# Mutating a nanobody against a fruit fly MD-2-related protein

The starting design is a 115-residue nanobody that sits across the strands and neighbouring loops of an MD-2-related lipid-recognition domain-containing protein from Sophophora.

Target: MKYLLWISLLFIGESHGYVRLTNLKCESYDKSFVVFPECRLKVLGRGIIGANIHVKLLKLPINRMVVRFITYRKLNGYHPFLFNVSEEHCRVLRYPNRLRVFYYFYTAFMPFSNINHTCPYNDDIYIRNCTLDDRMFAKVPLPKGSYKLTLEMDDGVVNWISIINIHFEIDVD

Starting nanobody: EVQLVESGGGLVQTGDSLRLSCAASGSISNAILTAWFRQAPGKQRELVARVFILGSPEYADFAKVRFTISRDTAKQTVYLQMSSLRPEDTAVYYCAVILDDRRYWGQGTQVTVSS

Modelled complex:
């Protein structure tokens, strides 16, 4: 009962906090599969910072890749907070599920990227001038603070492949 | 920086159980991933079991009934409990963590299962 009331309060109001990207890092653990020729933040305008990522895929075509989103909140160091969700990414558009948190993380990147099609993937993945403000958190508000979002990619069989870490602040005064 | 040291391997017979340990030289409480991999001679290294932070254990198909990954956070140690061992489980077993955006591997421990 108490936890349902708490969860309900978190989801009652719209959260339109200002999201400001503060750092971006990409790491490949299998350079024969993926490398990151570009992984940087870019000032797009007054107070607007966008992420720019080039995911160069060296083992094409891609017919299966598990993507995982993990959130951390910064307190005394980064601690896991609230979300650890994953899906095989070829399923997102084939079997859309608006009831899963993964869907909202994935679709927040779609307008800034070329991930708007079903598999197979026969070319590199690009994310251009991506701002993660109200789209990602419209349905799942986060409290004010500093956060890290980790995107982990692997083939689900042999090895983890890479991570992308996005650091951001929500509604910073 | 973290160093990982595996132990608990050895020669056992088909049907036996073994527990592998992976001791970390520092805290791995915030590791994004802790995992066990194995590599048999002439084969690619393959995932055995893994745990993402905030997640439940995930297993390869060959392991999901017979093996259990666990962790003792006080000892900064990751375990792999293996039961009903078969000759095809013969391999060098490696623990791995992803911590602070870096991947760390142990040197491995040999498991040999005789028929």
């Amino acid at each position: 009962m108490k936890y349902l009331l708490w969860i309900s309060l978190l989801f009652i109001g719209e959260s339109h906090g200002y999201v400001r990207l503060t750092n971006l890092k990409c790491e490949s653990y299998d350079k024969s599969f993926v490398v990151f020729p570009e992984c940087r933040l870019k000032v797009l305008g007054r107070g607007i910072i966008g992420a720019n990522i080039h995911v160069k895929l060296l083992k094409l075509p891609i017919n299966r890749m598990v993507v995982r989103f993990i959130t951390y909140r910064k307190l005394n160091g980064y601690h896991p907070f609230l979300f650890n969700v994953s899906e095989e990414h070829c399923r997102v558009l084939r079997y859309p599920n608006r009831l899963r948190v993964f869907y909202y993380f994935y679709t927040a990147f779609m307008p800034f990227s070329n991930i708007n099609h079903t598999c197979p993937y026969n070319d590199d993945i690009y994310i251009r001038n991506c701002t993660l403000d109200d789209r990602m958190f419209a349905k799942v508000p986060l409290p004010k603070g500093s956060y890290k979002l980790t995107l982990e990619m692997d083939d689900g069989v042999v090895n983890w492949i890479s991570i992308i870490n996005i650091h951001f602040e929500i509604d910073v005064d | 920086e973290v160093q990982l040291v595996e132990s608990g391997g050895g020669l056992v017979q088909t049907g036996d159980s073994l527990r592998l340990s992976c001791a970390a030289s520092g805290s791995i409480s915030n590791a994004i991933l802790t995992a066990w991999f194995r590599q048999a001679p002439g084969k690619q290294r393959e995932l055995v079991a893994r745990v993402f932070i905030l997640g439940s254990p995930e297993y390869a198909d060959f392991a999901k009934v017979r093996f259990t990954i666990s962790r003792d956070t006080a000892k900064q140690t990751v375990y792999l409990q293996m039961s009903s061992l078969r000759p095809e489980d013969t391999a060098v077993y490696y623990c791995a963590v992803i911590l602070d955006d870096r991947r760390y591997w142990g040197q491995g421990t040999q498991v040999t299962v005789s028929s």

The nanobody's CDR1 loop rests on target Ile70, Thr150 and Ile163. CDR2 meets the target's charged Arg68, Glu152 and Asp154, CDR3 lies against its Tyr29, and several side chains surround its Trp160. Numbering runs sequentially along each chain, and every mutation is in the nanobody. All structures and binding changes here are computed, not measured.

1. Should we worry about mutating arginine 50 to histidine, phenylalanine 52 to arginine and arginine 103 to histidine? Yes, binding is predicted to worsen. The original residues pair with target Asp154 and lean on target Arg68 and Tyr29. The variant has no reliable pose to show which change matters.

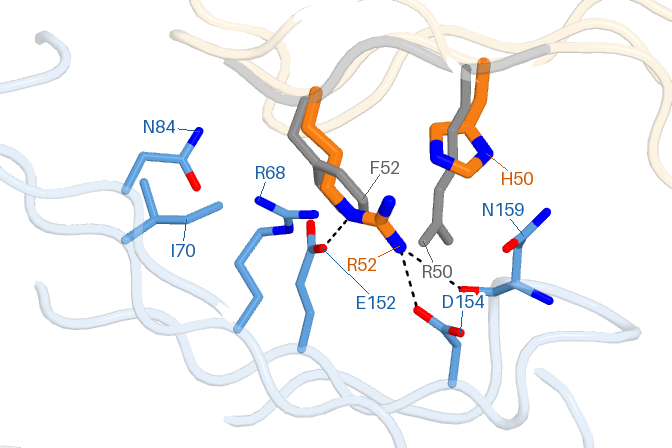
Phenylalanine 52 to arginine and arginine 50 to histidine, with old side chains gray, new ones orange, and target residues including Arg68 and Asp154 blue. These views use one predicted model apiece and draw its polar contacts as dashes; only those that persist from model to model count as bonds in the text.

2. How does isoleucine 32 to leucine compare with the parent sequence, our best so far? It comes out ahead in predicted affinity and is kept. Ile32 touches target Ile70, Thr150 and Ile163, while leucine retains only Thr150. Binder Phe52 picks up target Ile70, so the benefit may lie in neighbouring packing.

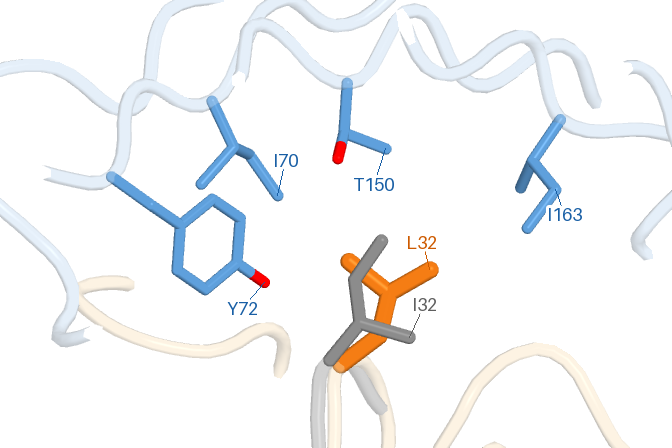
Isoleucine 32 to leucine, beside target Ile70, Thr150 and Ile163.

3. Does leucine 32 to methionine, with arginine 102 to lysine, lose or gain affinity? It gains in the prediction, and both carry forward. The flexible methionine trades target Thr150 for the greasier Ile70 and Ile163, while binder Phe52 leaves Ile70. Position 102 goes from grazing target Tyr29 to no lasting contact. Neither mutation can claim sole credit.

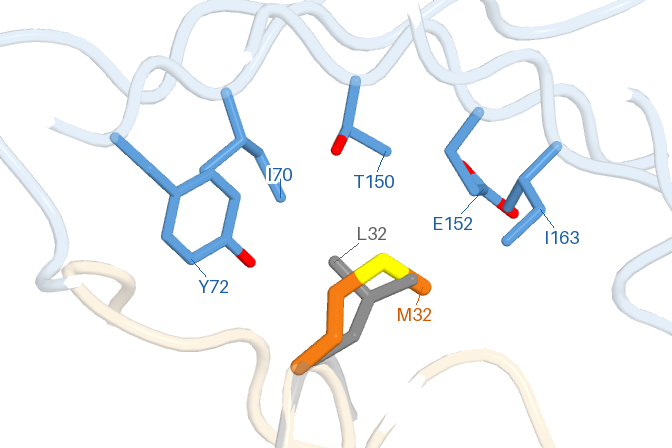
Leucine 32 to methionine, near target Ile70, Thr150 and Ile163.

4. True or false: leucine 54 to glycine plus aspartate 101 to glutamate strengthens binding? False; predicted binding weakens. Glutamate keeps aspartate's hydrogen bonds and reaches target Lys25, but glycine only brushes target Pro80, where leucine packs. Binder Met32 and Ile53 also lose target Ile70, so lost packing may outweigh the added reach.

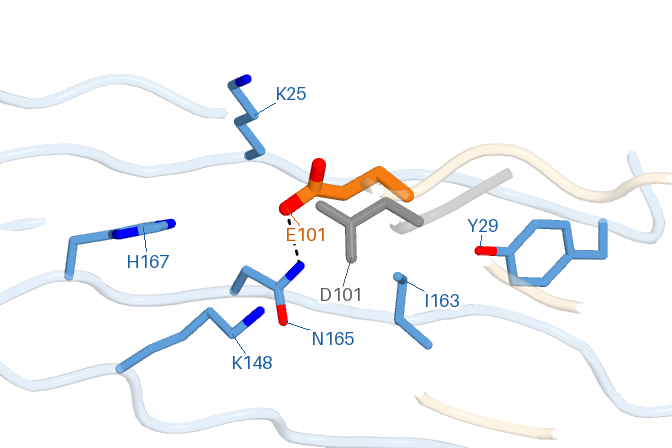
Aspartate 101 to glutamate, among target Lys25, Tyr29 and Asn165.

5. Do methionine 32 to leucine, alanine 35 to asparagine and aspartate 101 to glutamate make the nanobody stick better? Yes, modelled binding improves, and all three join the parent sequence. The longer Glu101 forms a salt bridge with target Lys25, Leu32 exchanges target Ile70 for Thr150, and binder positions 33, 35 and 98 release target Trp160. Binder Arg45 and Arg103 gain salt bridges to target Asp30. Better charge pairing plausibly helps, though no mutation is isolated.

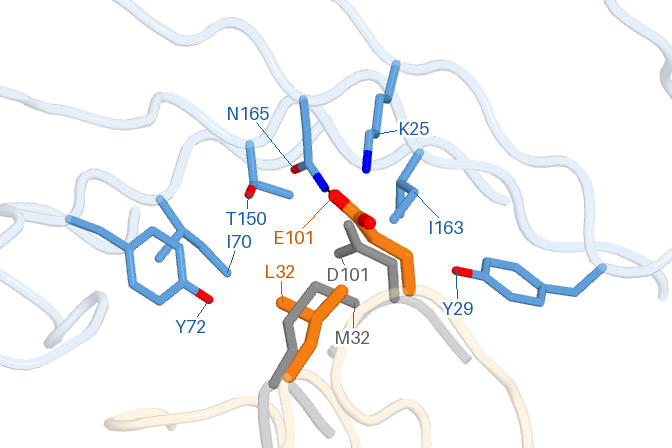
Aspartate 101 to glutamate and methionine 32 to leucine, with target Lys25, Thr150 and Ile163.

6. Suppose we mutate isoleucine 98 to phenylalanine: is binding predicted to drop? Yes, sharply. The ring keeps target Tyr29 and adds Ile163, but both salt bridges to target Asp30 vanish, along with binder Arg103's hydrogen bond to the Tyr29 backbone. The extra bulk may displace these polar partners.

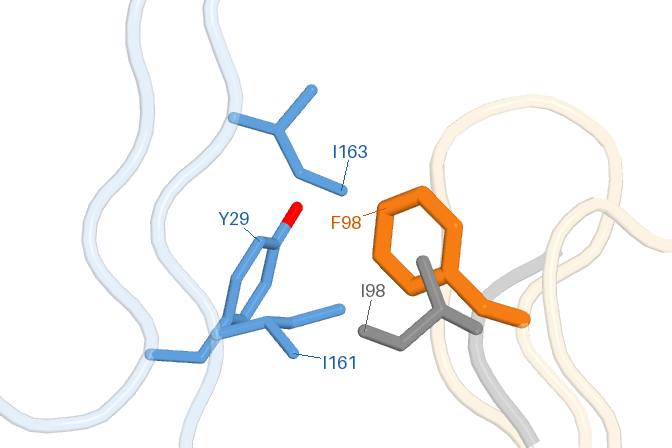
Isoleucine 98 to phenylalanine, beside target Tyr29, Ile161 and Ile163.

7. Are isoleucine 53 to leucine, isoleucine 98 to leucine and glutamate 101 to tryptophan cause for concern? Yes, predicted binding is far worse, with no dependable pose. Tryptophan cannot replace glutamate's salt bridge to target Lys25, and the leucines may fit differently against target Tyr72 and Tyr29.

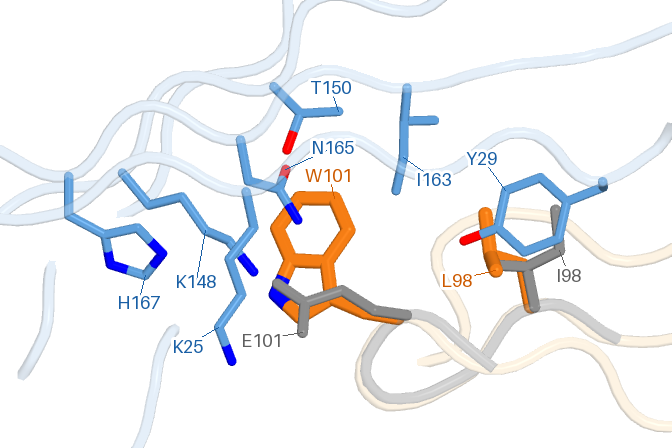
Glutamate 101 to tryptophan and isoleucine 98 to leucine, overlaid on the parent's pose near target Lys25 and Tyr29.

8. How does arginine 50 to asparagine, with phenylalanine 52 to asparagine, measure up to the parent sequence? It falls far short in predicted affinity, and its placement is uncertain. Small, neutral asparagines probably sacrifice both the salt bridge to target Asp154 and the ring's packing against target Arg68 and Glu152.

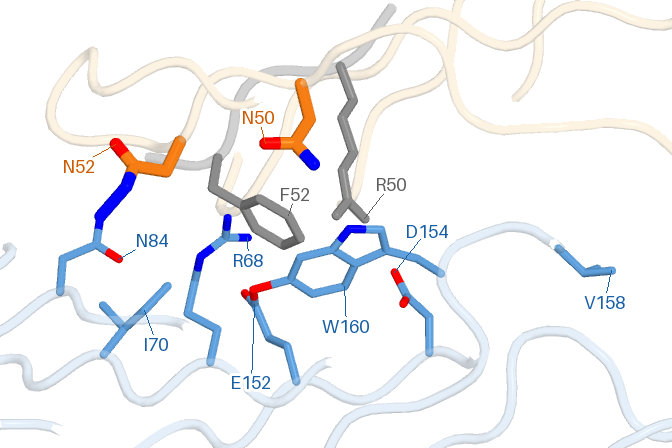
Arginine 50 and phenylalanine 52 to asparagine, facing target Arg68, Glu152 and Asp154.

9. Is affinity lost or gained with leucine 33 to tryptophan and glutamate 101 to leucine? The prediction is a large loss, without a trustworthy pose. Leu33 only skims target Ile161, whereas Glu101 pairs with target Lys25 and hydrogen-bonds to Asn165, jobs a hydrocarbon side chain cannot do.

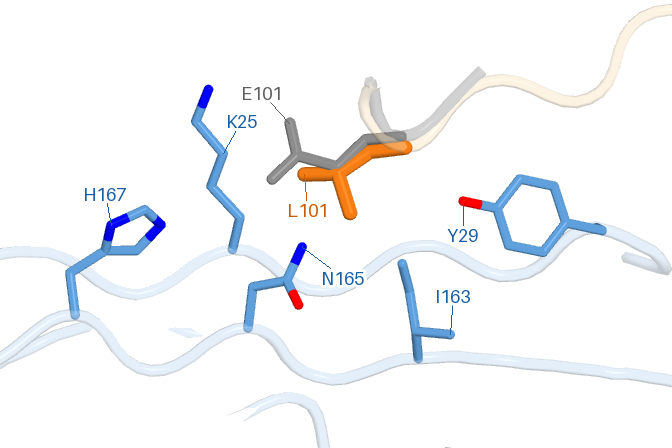
Glutamate 101 to leucine, overlaid on the parent's pose near target Lys25 and Asn165.

10. True or false: glycine 55 to arginine tightens binding? False; computed binding is much weaker. Glycine hardly touches target Asn84, and the variant cannot be placed reliably, so contacts offer no explanation. The loop may need glycine's small size or backbone freedom.

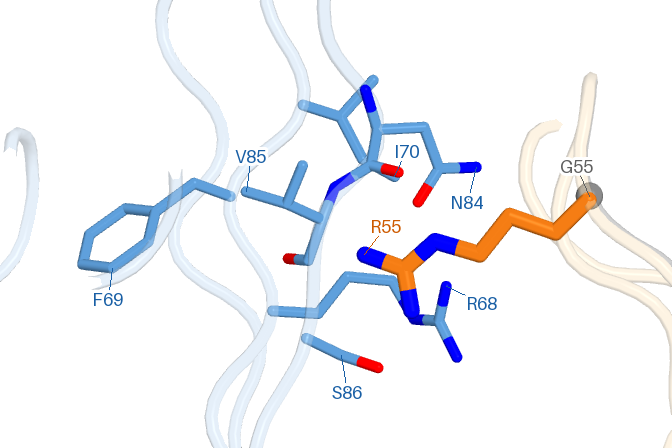
Glycine 55 to arginine, overlaid on the parent's pose near target Arg68 and Asn84.

11. Do leucine 32 to valine, leucine 33 to methionine and arginine 50 to tyrosine improve the grip? No, predicted binding is far worse, and no clear pose emerges. Tyrosine lacks the charge that pairs with target Asp154, and the shorter valine may miss target Thr150 and Ile163.

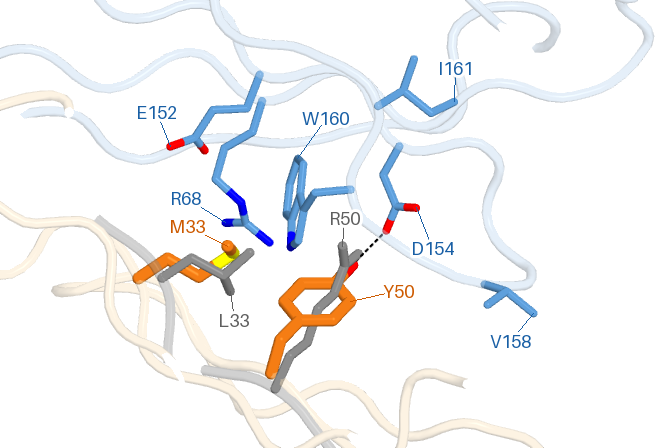
Arginine 50 to tyrosine and leucine 33 to methionine, with target Asp154 and Ile161.

12. With phenylalanine 52 to leucine, isoleucine 53 to methionine and leucine 54 to histidine, is binding expected to fall? Yes, steeply. The parent's three residues cover target Arg68, Glu152, Ile70, Tyr72 and Pro80. Reshaping them together may spoil that fit, though the new pose is unresolved.

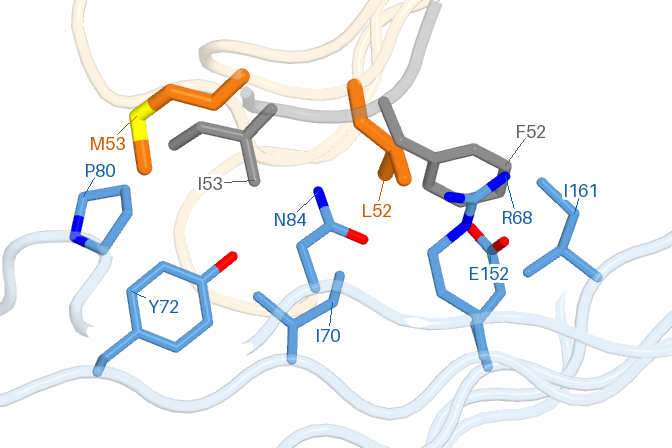
Phenylalanine 52 to leucine and isoleucine 53 to methionine, near target Arg68, Ile70 and Pro80.

13. Should asparagine 30 to alanine, leucine 32 to tyrosine and phenylalanine 52 to leucine worry us? Yes, modelled binding suffers badly, leaving no convincing pose. Binder Asn30 has no steady partner, so likelier causes are crowding near target Thr150 or losing the ring against target Arg68.

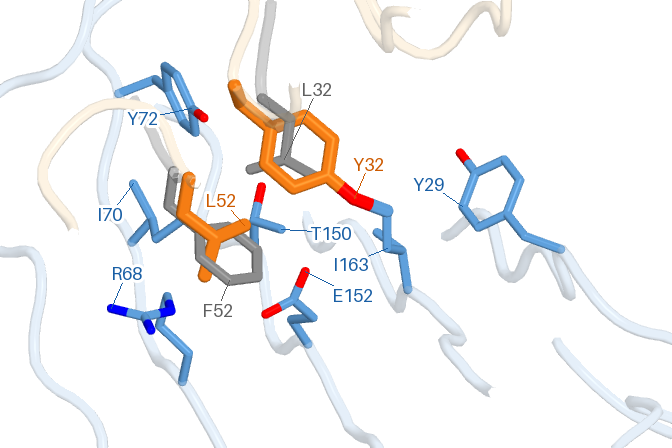
Phenylalanine 52 to leucine and leucine 32 to tyrosine, with target Arg68, Thr150 and Ile163.

14. How does isoleucine 98 to phenylalanine, with lysine 102 to arginine, compare with the parent sequence? It trails far behind in predicted affinity. Phe98 again adds target Ile163, while Arg102 loses lysine's faint touch on target Tyr29. Binder Phe37 gains target Asn159, but binder Leu32, Arg45 and Leu47 lose target Thr150, Asp30 and Val158, respectively. Step 6 suggests Phe98 is responsible.

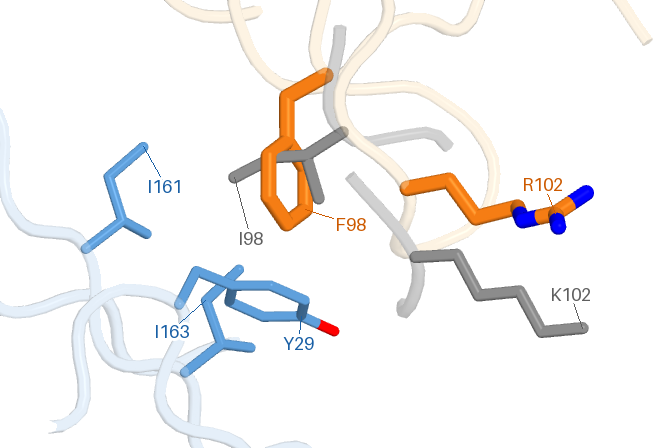
Isoleucine 98 to phenylalanine and lysine 102 to arginine, beside target Tyr29 and Ile163.

15. Does asparagine 30 to glycine lose or gain affinity? Neither: predicted binding is about level, and the parent sequence stays. That fits a position with no steady target contact before or after.

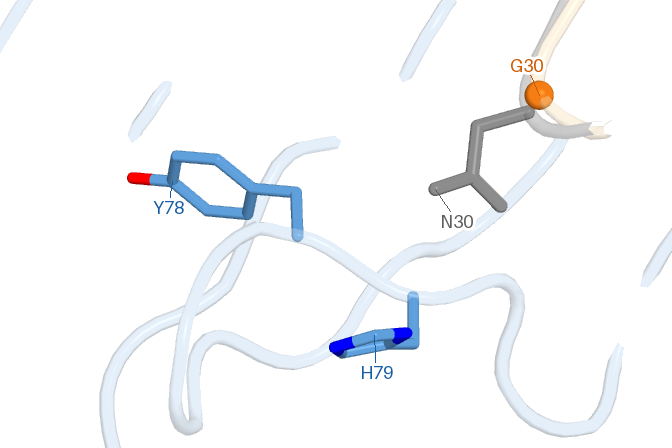
Asparagine 30 to glycine, with target Tyr78 and His79.

16. True or false: leucine 33 to alanine, glutamate 58 to threonine and glutamate 101 to aspartate strengthen binding? False; it is predicted to weaken greatly, with no settled pose. Threonine cannot keep Glu58's salt bridge to target Arg68, and aspartate may fall short of target Lys25.

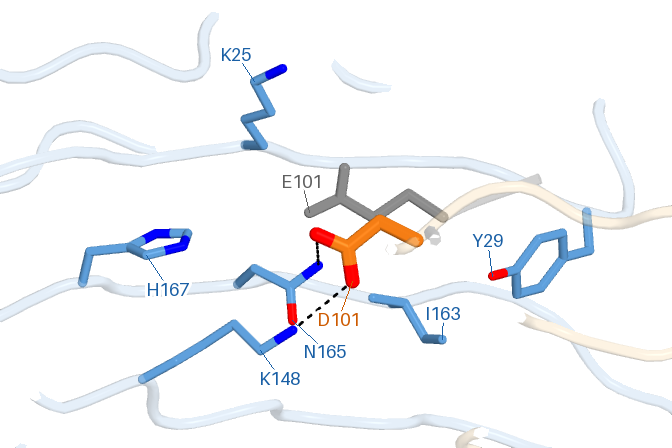
Glutamate 101 to aspartate, near target Lys25, Tyr29 and Asn165.

17. Do isoleucine 53 to tyrosine and lysine 102 to leucine help the nanobody stick? No, computed binding is much worse and the pose is doubtful. Lys102 only grazes target Tyr29, but Ile53 nestles among target Ile70, Tyr72 and Pro80, where tyrosine may be too large.

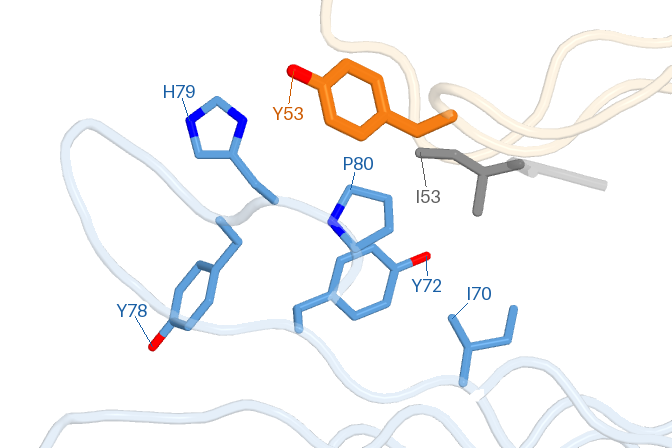
Isoleucine 53 to tyrosine, among target Ile70, Tyr72 and Pro80.

18. If we introduce leucine 33 to glutamate, glycine 55 to serine and glutamate 101 to aspartate, is binding predicted to drop? Yes, heavily, with no reliable pose. Aspartate may lose the bridge to target Lys25, yet earlier parents dock with it, so a charge near target Ile161 or the loss of glycine may contribute.

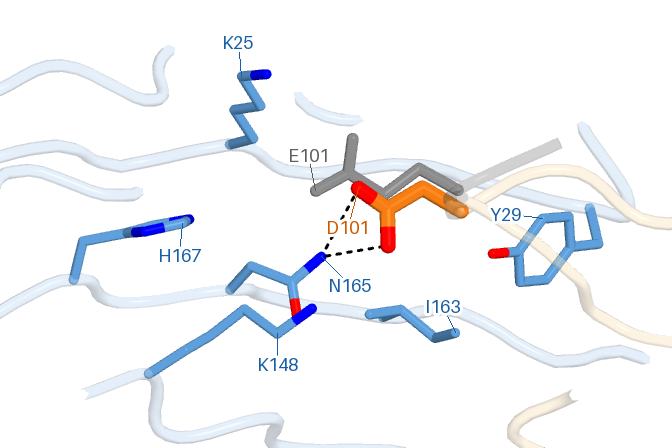
Glutamate 101 to aspartate, with target Lys25, Ile163 and Asn165.

The best design overall comes from step 5: EVQLVESGGGLVQTGDSLRLSCAASGSISNALLTNWFRQAPGKQRELVARVFILGSPEYADFAKVRFTISRDTAKQTVYLQMSSLRPEDTAVYYCAVILDEKRYWGQGTQVTVSS

It carries isoleucine 32 to leucine, alanine 35 to asparagine, aspartate 101 to glutamate and arginine 102 to lysine. Its predicted binding is far better than the starting design's, with moderate confidence in the modelled interface.

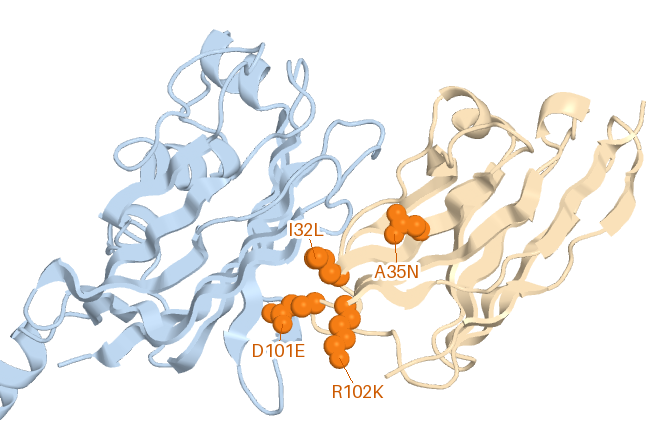
The final complex, with the target pale blue, the nanobody pale orange and side chains that differ from the start as orange spheres.

For this target, the predictions favor medium-sized hydrophobic side chains flanked by matched charges. The packing comes from leucine or methionine at binder position 32 against target Ile163, Ile53 and Leu54 around target Pro80, Ile98 on target Tyr29, and framework Phe37 and Leu47 on target Val158. Binder Phe52 lays an aromatic ring against target Arg68 and Glu152.

The favored charges are binder Arg50 facing target Asp154, Glu58 facing target Arg68, Arg45 and Arg103 facing target Asp30, and Glu101 reaching target Lys25. The clearest things to avoid are phenylalanine at binder position 98 and arginine at 55, each predicted to be very costly alone. Replacing the binder's Arg50, Phe52, Ile53 or Leu54, or removing the acid at 101, also looks unfavorable, though that evidence comes only from combined mutations.